Researcher: The target is a DUF2187 domain-containing protein from Vagococcus, and the binder is a nanobody, both numbered sequentially along the chain.

Target: MFRPTKKAVSEEGVAFTPETPVTFVHDGEVESGTVFKQLTNSAIIEIDETEDNDNLMFQSEGKLVVSYDDLHIKKD

Starting design: EVQLLESGGGLVQPGGSLRLSCAASGRTFGISAMGWFRQAPGKGREFVATILWFGGHAYYGDSVKGRFTISRDNSKNTAYLQMNSLRAEDTAVYYCAAQGVSYGDPDDEEGYKYWGQGTQVTVSS

Predicted complex (target, then binder):
Amino acid sequence: MFRPTKKAVSEEGVAFTPETPVTFVHDGEVESGTVFKQLTNSAIIEIDETEDNDNLMFQSEGKLVVSYDDLHIKKD
Amino acid sequence: EVQLLESGGGLVQPGGSLRLSCAASGRTFGISAMGWFRQAPGKGREFVATILWFGGHAYYGDSVKGRFTISRDNSKNTAYLQMNSLRAEDTAVYYCAAQGVSYGDPDDEEGYKYWGQGTQVTVSS
């Protein structure tokens, strides 16, 4: 084997394809963002900047690894 | 820059327990996960356990599931690895590691930017 194959996305993660809009809760507040990359049991989320989340954006540098168990697909 | 201060480790009999600690200091804002990898002599580095910085979900390597528990103390920027039911095959140098943002799976060492110096764990009769 020349290189290990990349790990498969878990069943919980199949729906969270890149560019999917999502929400999650951080410090009791609902945050939103977009799936940047699927991992096995979590995704890297690019967080939407708002007027109220400067600290989160600073601490995370705009991206956050969030377990699929904590992600919800954003609905209209 | 993040610095990882490791503690714990040592010599224990089979079936015994140890607890490792890893305290992060410095610029901790960019950390997305903290955990442990281990390396036995003459072998590659193996994923042991990690915990997500946000949400607190834990991930374990197959060889340690059910025996090891990872946890964290938010107020101290510290992760803990409780190792129970230790076996001779758990003998290794255990490296605390922290994953930055924008990297791969929490169980993939390529995603870990910050590494401790390592702590010897020896399980021997």

How does it sit?

Modeller: It has no reliably placed binding position. Structures and binding effects here are all computed, not measured.

Researcher: The first round swaps the binder's F to V at position 54, S to M at 102, P to I at 106 and D to R at 107. Does that hurt binding?

Modeller: Yes, predicted binding suffers. Neither version settles on the target, so contacts can't say why. We keep the starting design.

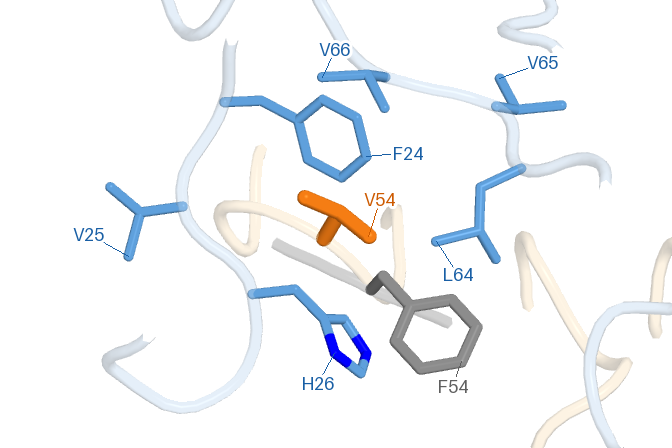
F to V at position 54 with target F24, H26 and L64; old side chains are gray, new ones orange and target residues blue. Dashes in these pictures mark polar contacts in a single prediction; only those that persist from model to model count as bonds in the text.

Researcher: Up, down or flat after H to R at position 57 and V to L at 101?

Modeller: Down, in the prediction. These give CDR2 a positive charge and CDR3 a longer hydrophobe, but there is still no dependable pose to interpret.

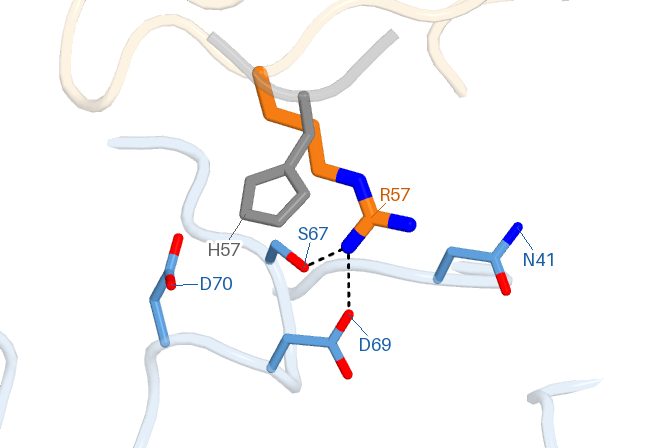
H to R at position 57, with target S67, D69 and D70.

Researcher: Take F to Q at position 29, G to L at 30, S to I at 32 and F to Y at 54. Would that beat the start?

Modeller: Probably not; it's predicted to fall short. With CDR1 and CDR2 changed together and the placement uncertain, no single swap can be blamed.

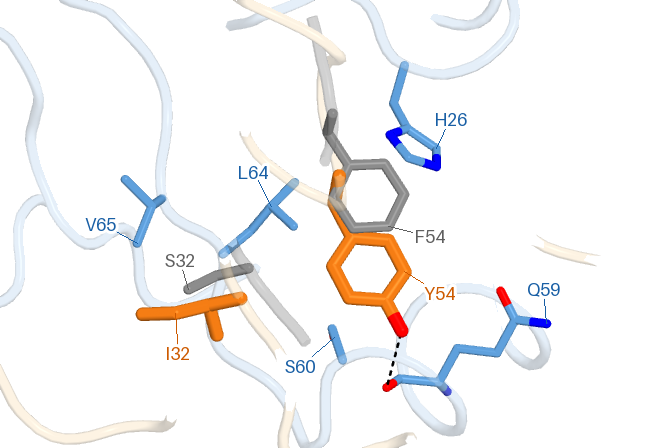
F to Y at position 54 and S to I at 32, with target H26, L64 and V65.

Researcher: Could R to K at position 27, S to Y at 32, S to G at 102 and D to N at 105 cost some grip?

Modeller: Yes, the modelled grip loosens. The binder remains unplaced, so the cause is unclear.

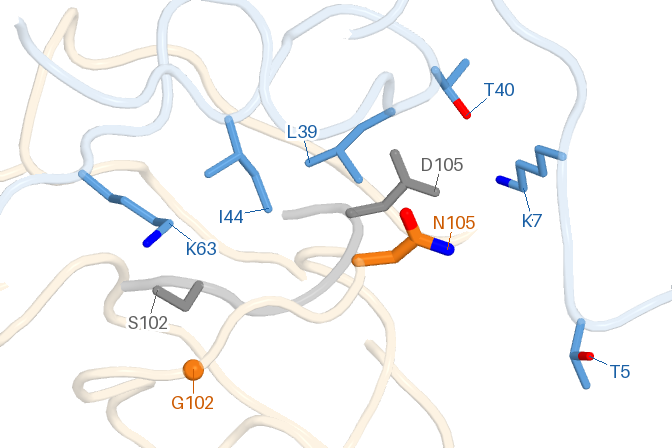
D to N at position 105 and S to G at 102, with target L39, T40 and K63.

Researcher: Do Y to G at position 59 and D to S at 107 disrupt association?

Modeller: No, predicted association is about the same. Without a settled interface, losing a ring and a charge tells us little. The start stays.

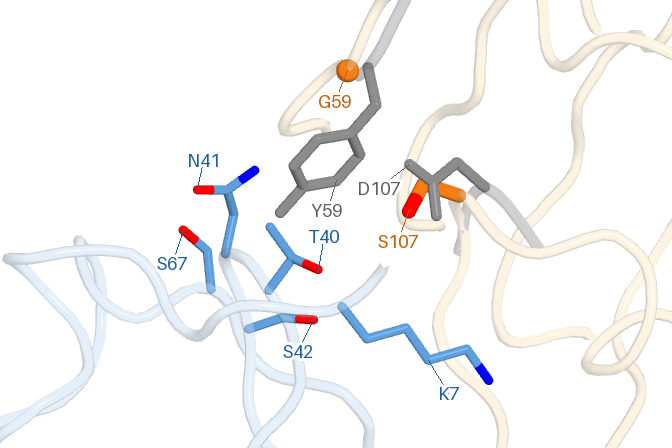
Y to G at position 59 and D to S at 107, with target K7, N41 and S67.

Researcher: Before I order I to T at position 31 and S to L at 102, do they hurt binding?

Modeller: No, they're predicted to help. A credible pose appears, with the binder's T31, in CDR1, against target S60 and L64. Its L102 makes no consistent contact. The smaller, more polar threonine may fit better, but neither swap is isolated. This becomes the best design so far.

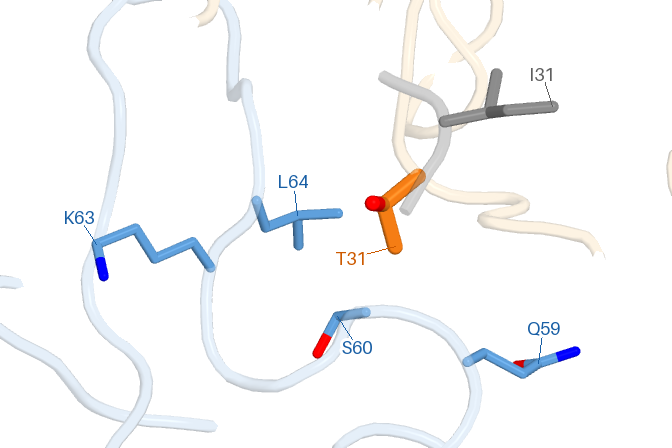
I to T at position 31, with target S60 and L64 and the old binder laid onto the new pose.

Researcher: Up, down or flat with Q to F at position 99 and D to E at 108?

Modeller: Flat, as computed. In the binder's CDR3, Q99 only grazes target V65, whereas F99 rests against it. Binder E108 brushes target K7 and binder L102 gains target K63, but binder Y103 leaves target I44 and V65. Gains and losses may cancel, and neither swap is kept.

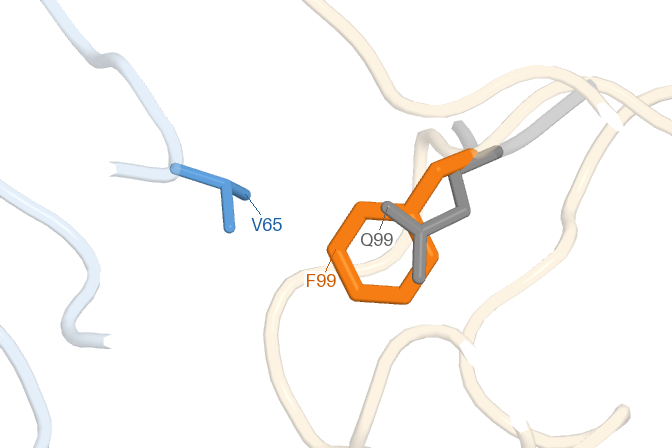
Q to F at position 99, with target V65.

Researcher: Would W to V at position 53 and P to D at 106 beat the best design so far?

Modeller: Probably not; the prediction is weaker, and the pose becomes uncertain. The binder's W53, in CDR2, lies against target H26, L56 and L64, while its P106 has no lasting contact. Valine probably can't cover that largely hydrophobic patch, though either swap could be responsible.

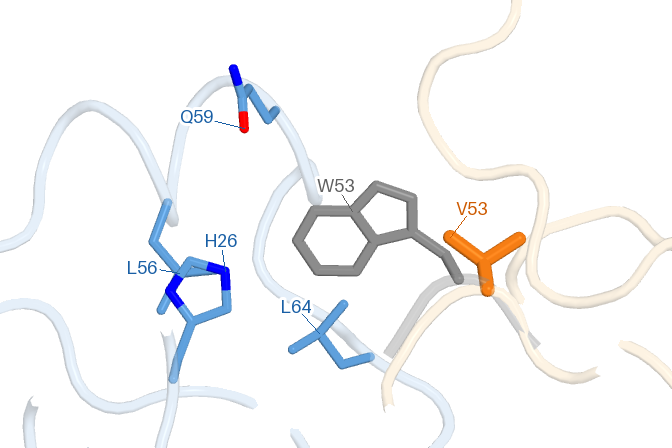
W to V at position 53, with target H26, L56 and L64.

Researcher: Could W to Y at position 53, alone, cost some grip?

Modeller: Yes, the predicted grip loosens, and again the binder can't be placed. Tyrosine is aromatic too, so the patch at target H26, L56 and L64 seems to need tryptophan's broader ring system. W53 stays.

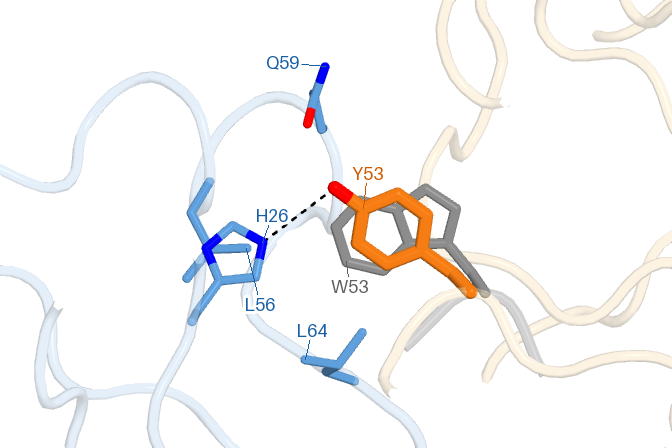
W to Y at position 53, with target H26, L56 and L64.

Researcher: Do G to D at position 100, Y to D at 103, P to L at 106 and D to E at 108 disrupt association?

Modeller: No, they're predicted to promote it. Binder position 103 trades packing against target I44 and V65 for a light touch on K37, whose charge suits aspartate. Binder L106 reaches target L39, which proline didn't. The binder's E108 skims target K7, and its D100 stays clear. Binder V101 now covers target I44, and binder Y59 meets target N41. The credit can't be divided, and all four carry forward.

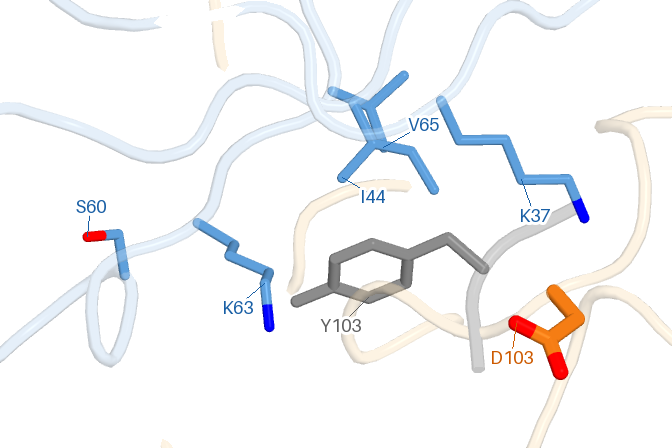
Y to D at position 103, with target K37, I44 and V65.

Researcher: Do F to P at position 54 and G to P at 104 hurt binding?

Modeller: Yes, predicted binding suffers badly, and the pose is lost. The binder's F54 nestles among target F24, V25, H26, L64, V66 and D70, while its G104 just brushes target K37 and L39. Removing that ring probably matters, and proline could distort either loop.

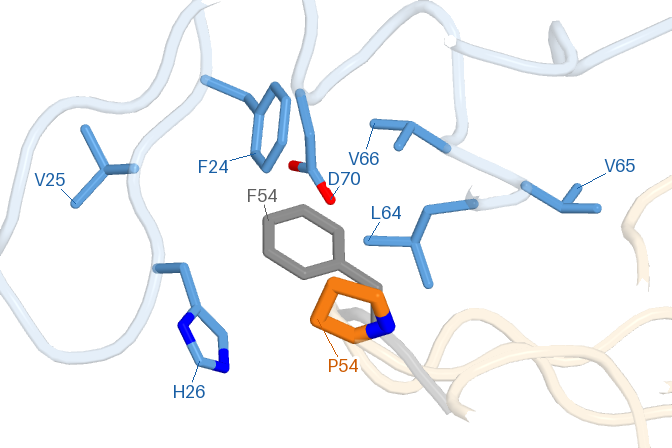
F to P at position 54, with target F24, L64 and V66 and the variant laid onto the earlier pose.

Researcher: Up, down or flat after F to S at position 29 and Q to F at 99?

Modeller: Up, by prediction. Binder F29 simply leans on target Q59. S29 makes a backbone-to-backbone hydrogen bond there, sits against target S60 and E61, and hydrogen-bonds to E61, so a small polar residue seems to suit this polar stretch. Binder F99 covers the hydrophobic target L39 and V65, where glutamine only grazed V65. Binder T28 also bonds to target Q59's backbone, and binder L102's backbone to target K37. Both swaps are kept, with their shares unknown.

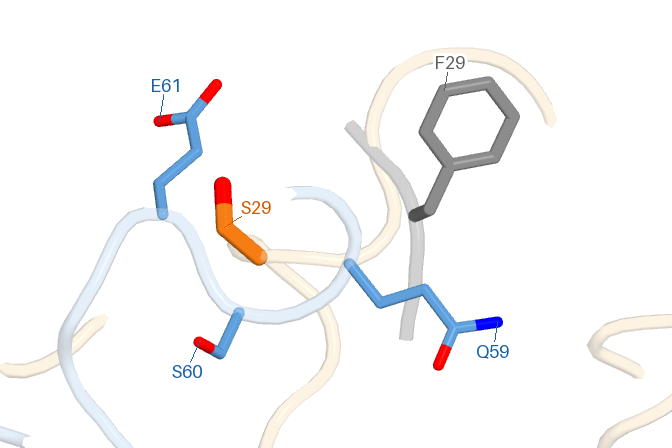
F to S at position 29, with target Q59, S60 and E61 and the old binder laid onto the new pose.

Researcher: Would L to Y at position 106 beat the best design so far?

Modeller: Probably not; it's predicted to fall far short. Binder L106 here lightly touches target L39, S42 and V65. Tyrosine instead contacts and hydrogen-bonds to target N41, and binder D107 rests against target K7. But binder W53 loses target L56, and binder H57 loses its packing with target D70. The larger ring may shift the binder, at CDR2's expense.

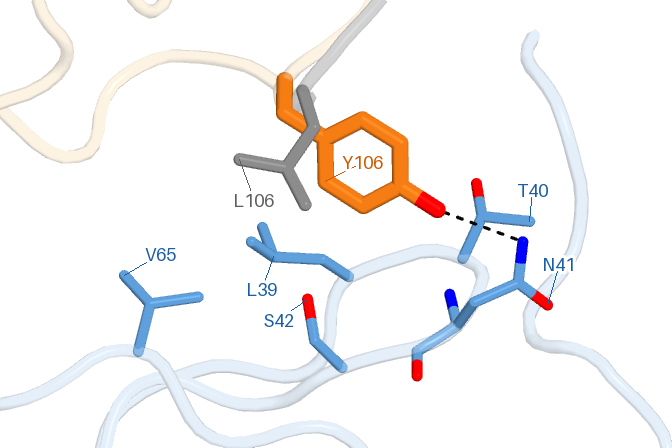
L to Y at position 106, with target L39, N41 and V65.

Researcher: Could L to Y at position 52 and D to G at 107 cost some grip?

Modeller: Yes, the modelled grip loosens sharply, leaving no trustworthy pose. Binder L52 fits against target V65 and S67, where tyrosine may be too bulky. Glycine also removes binder D107's salt bridge to target K7. Either could explain it.

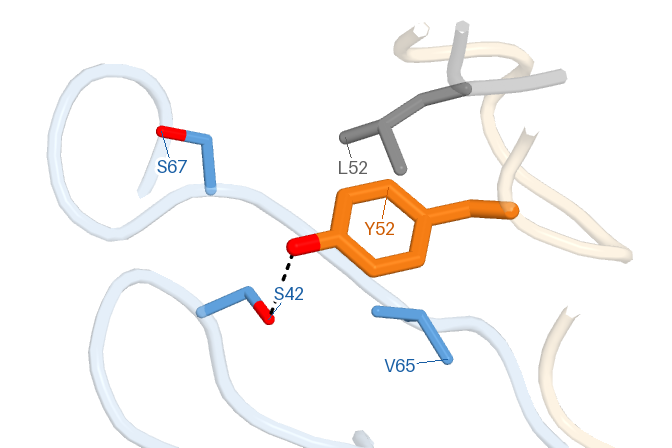
L to Y at position 52, with target S42, V65 and S67.

Researcher: Does F to H at position 54 disrupt association?

Modeller: No, predicted association improves. Like phenylalanine, the binder's H54 lies against target F24, L64, V66 and D70. It gives up packing with target V25 and H26 but hydrogen-bonds to V25's backbone. A compact ring that can also satisfy a backbone group seems the better match. This swap is carried forward.

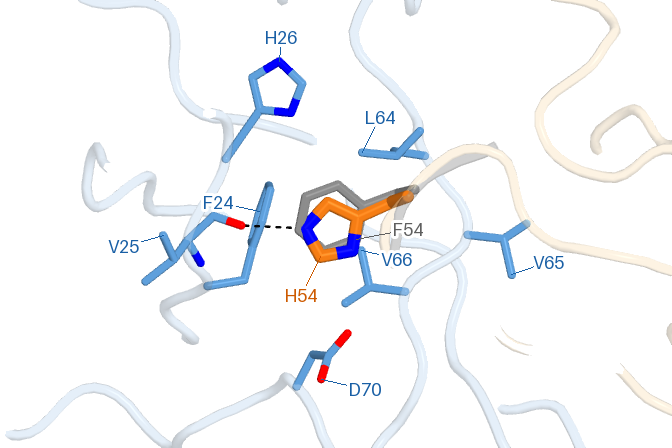
F to H at position 54, with target F24, V25, L64, V66 and D70.

Researcher: Before I order L to D at position 52, does it hurt binding?

Modeller: Yes, predicted binding drops steeply. Aspartate scarcely reaches target V65 and S67, which leucine covers, and a charge beside valine is probably costly. Binder H54 gains target H26 and binder L106 gains target V65. However, binder S29 loses its backbone bond to target Q59 and its contact with S60, and binder H57 no longer packs against target D70.

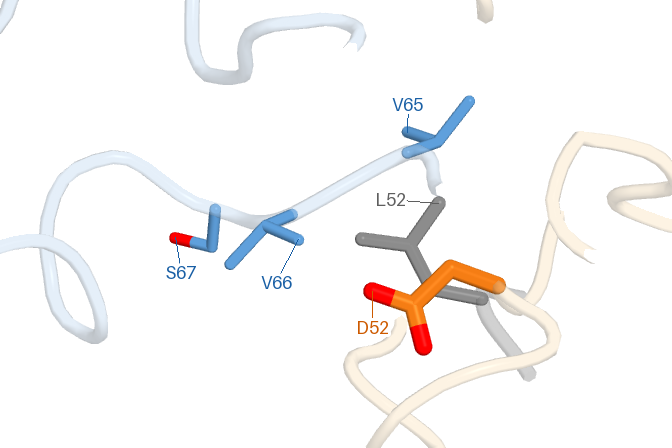
L to D at position 52, with target V65, V66 and S67.

Researcher: Up, down or flat with H to R at position 57 and G to F at 104?

Modeller: Down, as modelled. Binder H57 touches target S67 and D70 and hydrogen-bonds to D70. Arginine keeps S67 and forms a salt bridge with D70, which evidently isn't enough. Binder F104 only skims target K37 and L39, as glycine does, while binder F99 loses target L39.

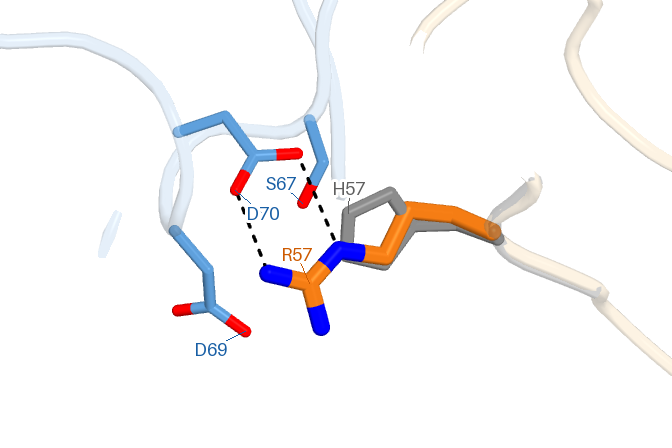
H to R at position 57, with target S67, D69 and D70.

Researcher: Would Y to F at position 59 with G to F at 104 beat the best design so far?

Modeller: Probably not; predicted binding is weaker. Either ring at binder position 59 rests on target N41, and binder F104 adds no contact. Binder S32 loses its hydrogen bond to target V65's backbone, and binder F99 again loses target L39. That repeat suggests F104 disturbs CDR3, though it never appears alone.

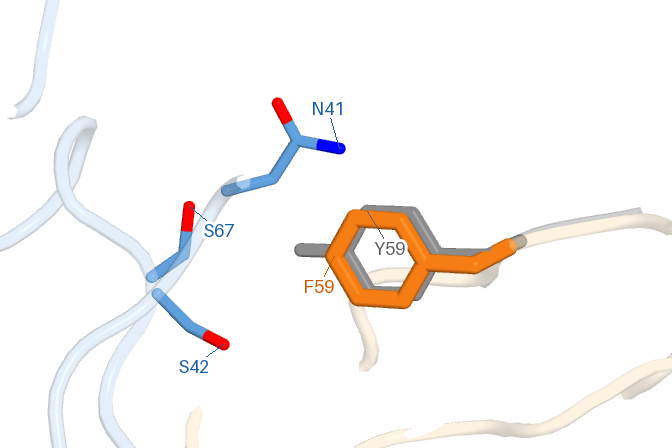
Y to F at position 59, with target N41, S42 and S67.

Researcher: Which design comes out best overall?

Modeller: The one from the F to H swap at position 54, predicted to bind far better than the start, with a confident interface. Its changed residues are S29, T31, H54, F99, D100, L102, D103, L106 and E108.

Final design: EVQLLESGGGLVQPGGSLRLSCAASGRTSGTSAMGWFRQAPGKGREFVATILWHGGHAYYGDSVKGRFTISRDNSKNTAYLQMNSLRAEDTAVYYCAAFDVLDGDLDEEEGYKYWGQGTQVTVSS

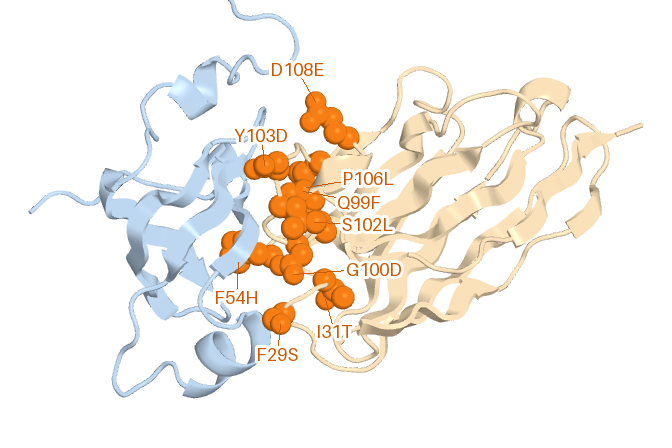
The whole final complex, with the target pale blue, the binder pale orange and side chains that differ from the start as orange spheres.

Researcher: What does this target want from a binder?

Modeller: The predictions favor covering the target's strand from K63 to S67 and its neighbours with well-fitted side chains. On the binder, that means leucine at 52, tryptophan at 53, a hydrogen-bonding histidine at 54, and hydrophobic F99 and V101.

Polar contacts surround that core. Binder R27 forms a salt bridge with target E61, and binder D103 with target K37. Binder T28 and S29 hydrogen-bond along target Q59 to E61, binder S32 to target V65's backbone, binder H57 to target D70, and binder D105 to target T40.

The predictions argue against a smaller residue at binder position 53, aspartate at 52 and tyrosine at 106. Less certainly, since those swaps come in pairs, they disfavor tyrosine at 52, proline at 54, arginine at 57, and proline or phenylalanine at 104. A new bond seems worthwhile only when the surrounding fit survives.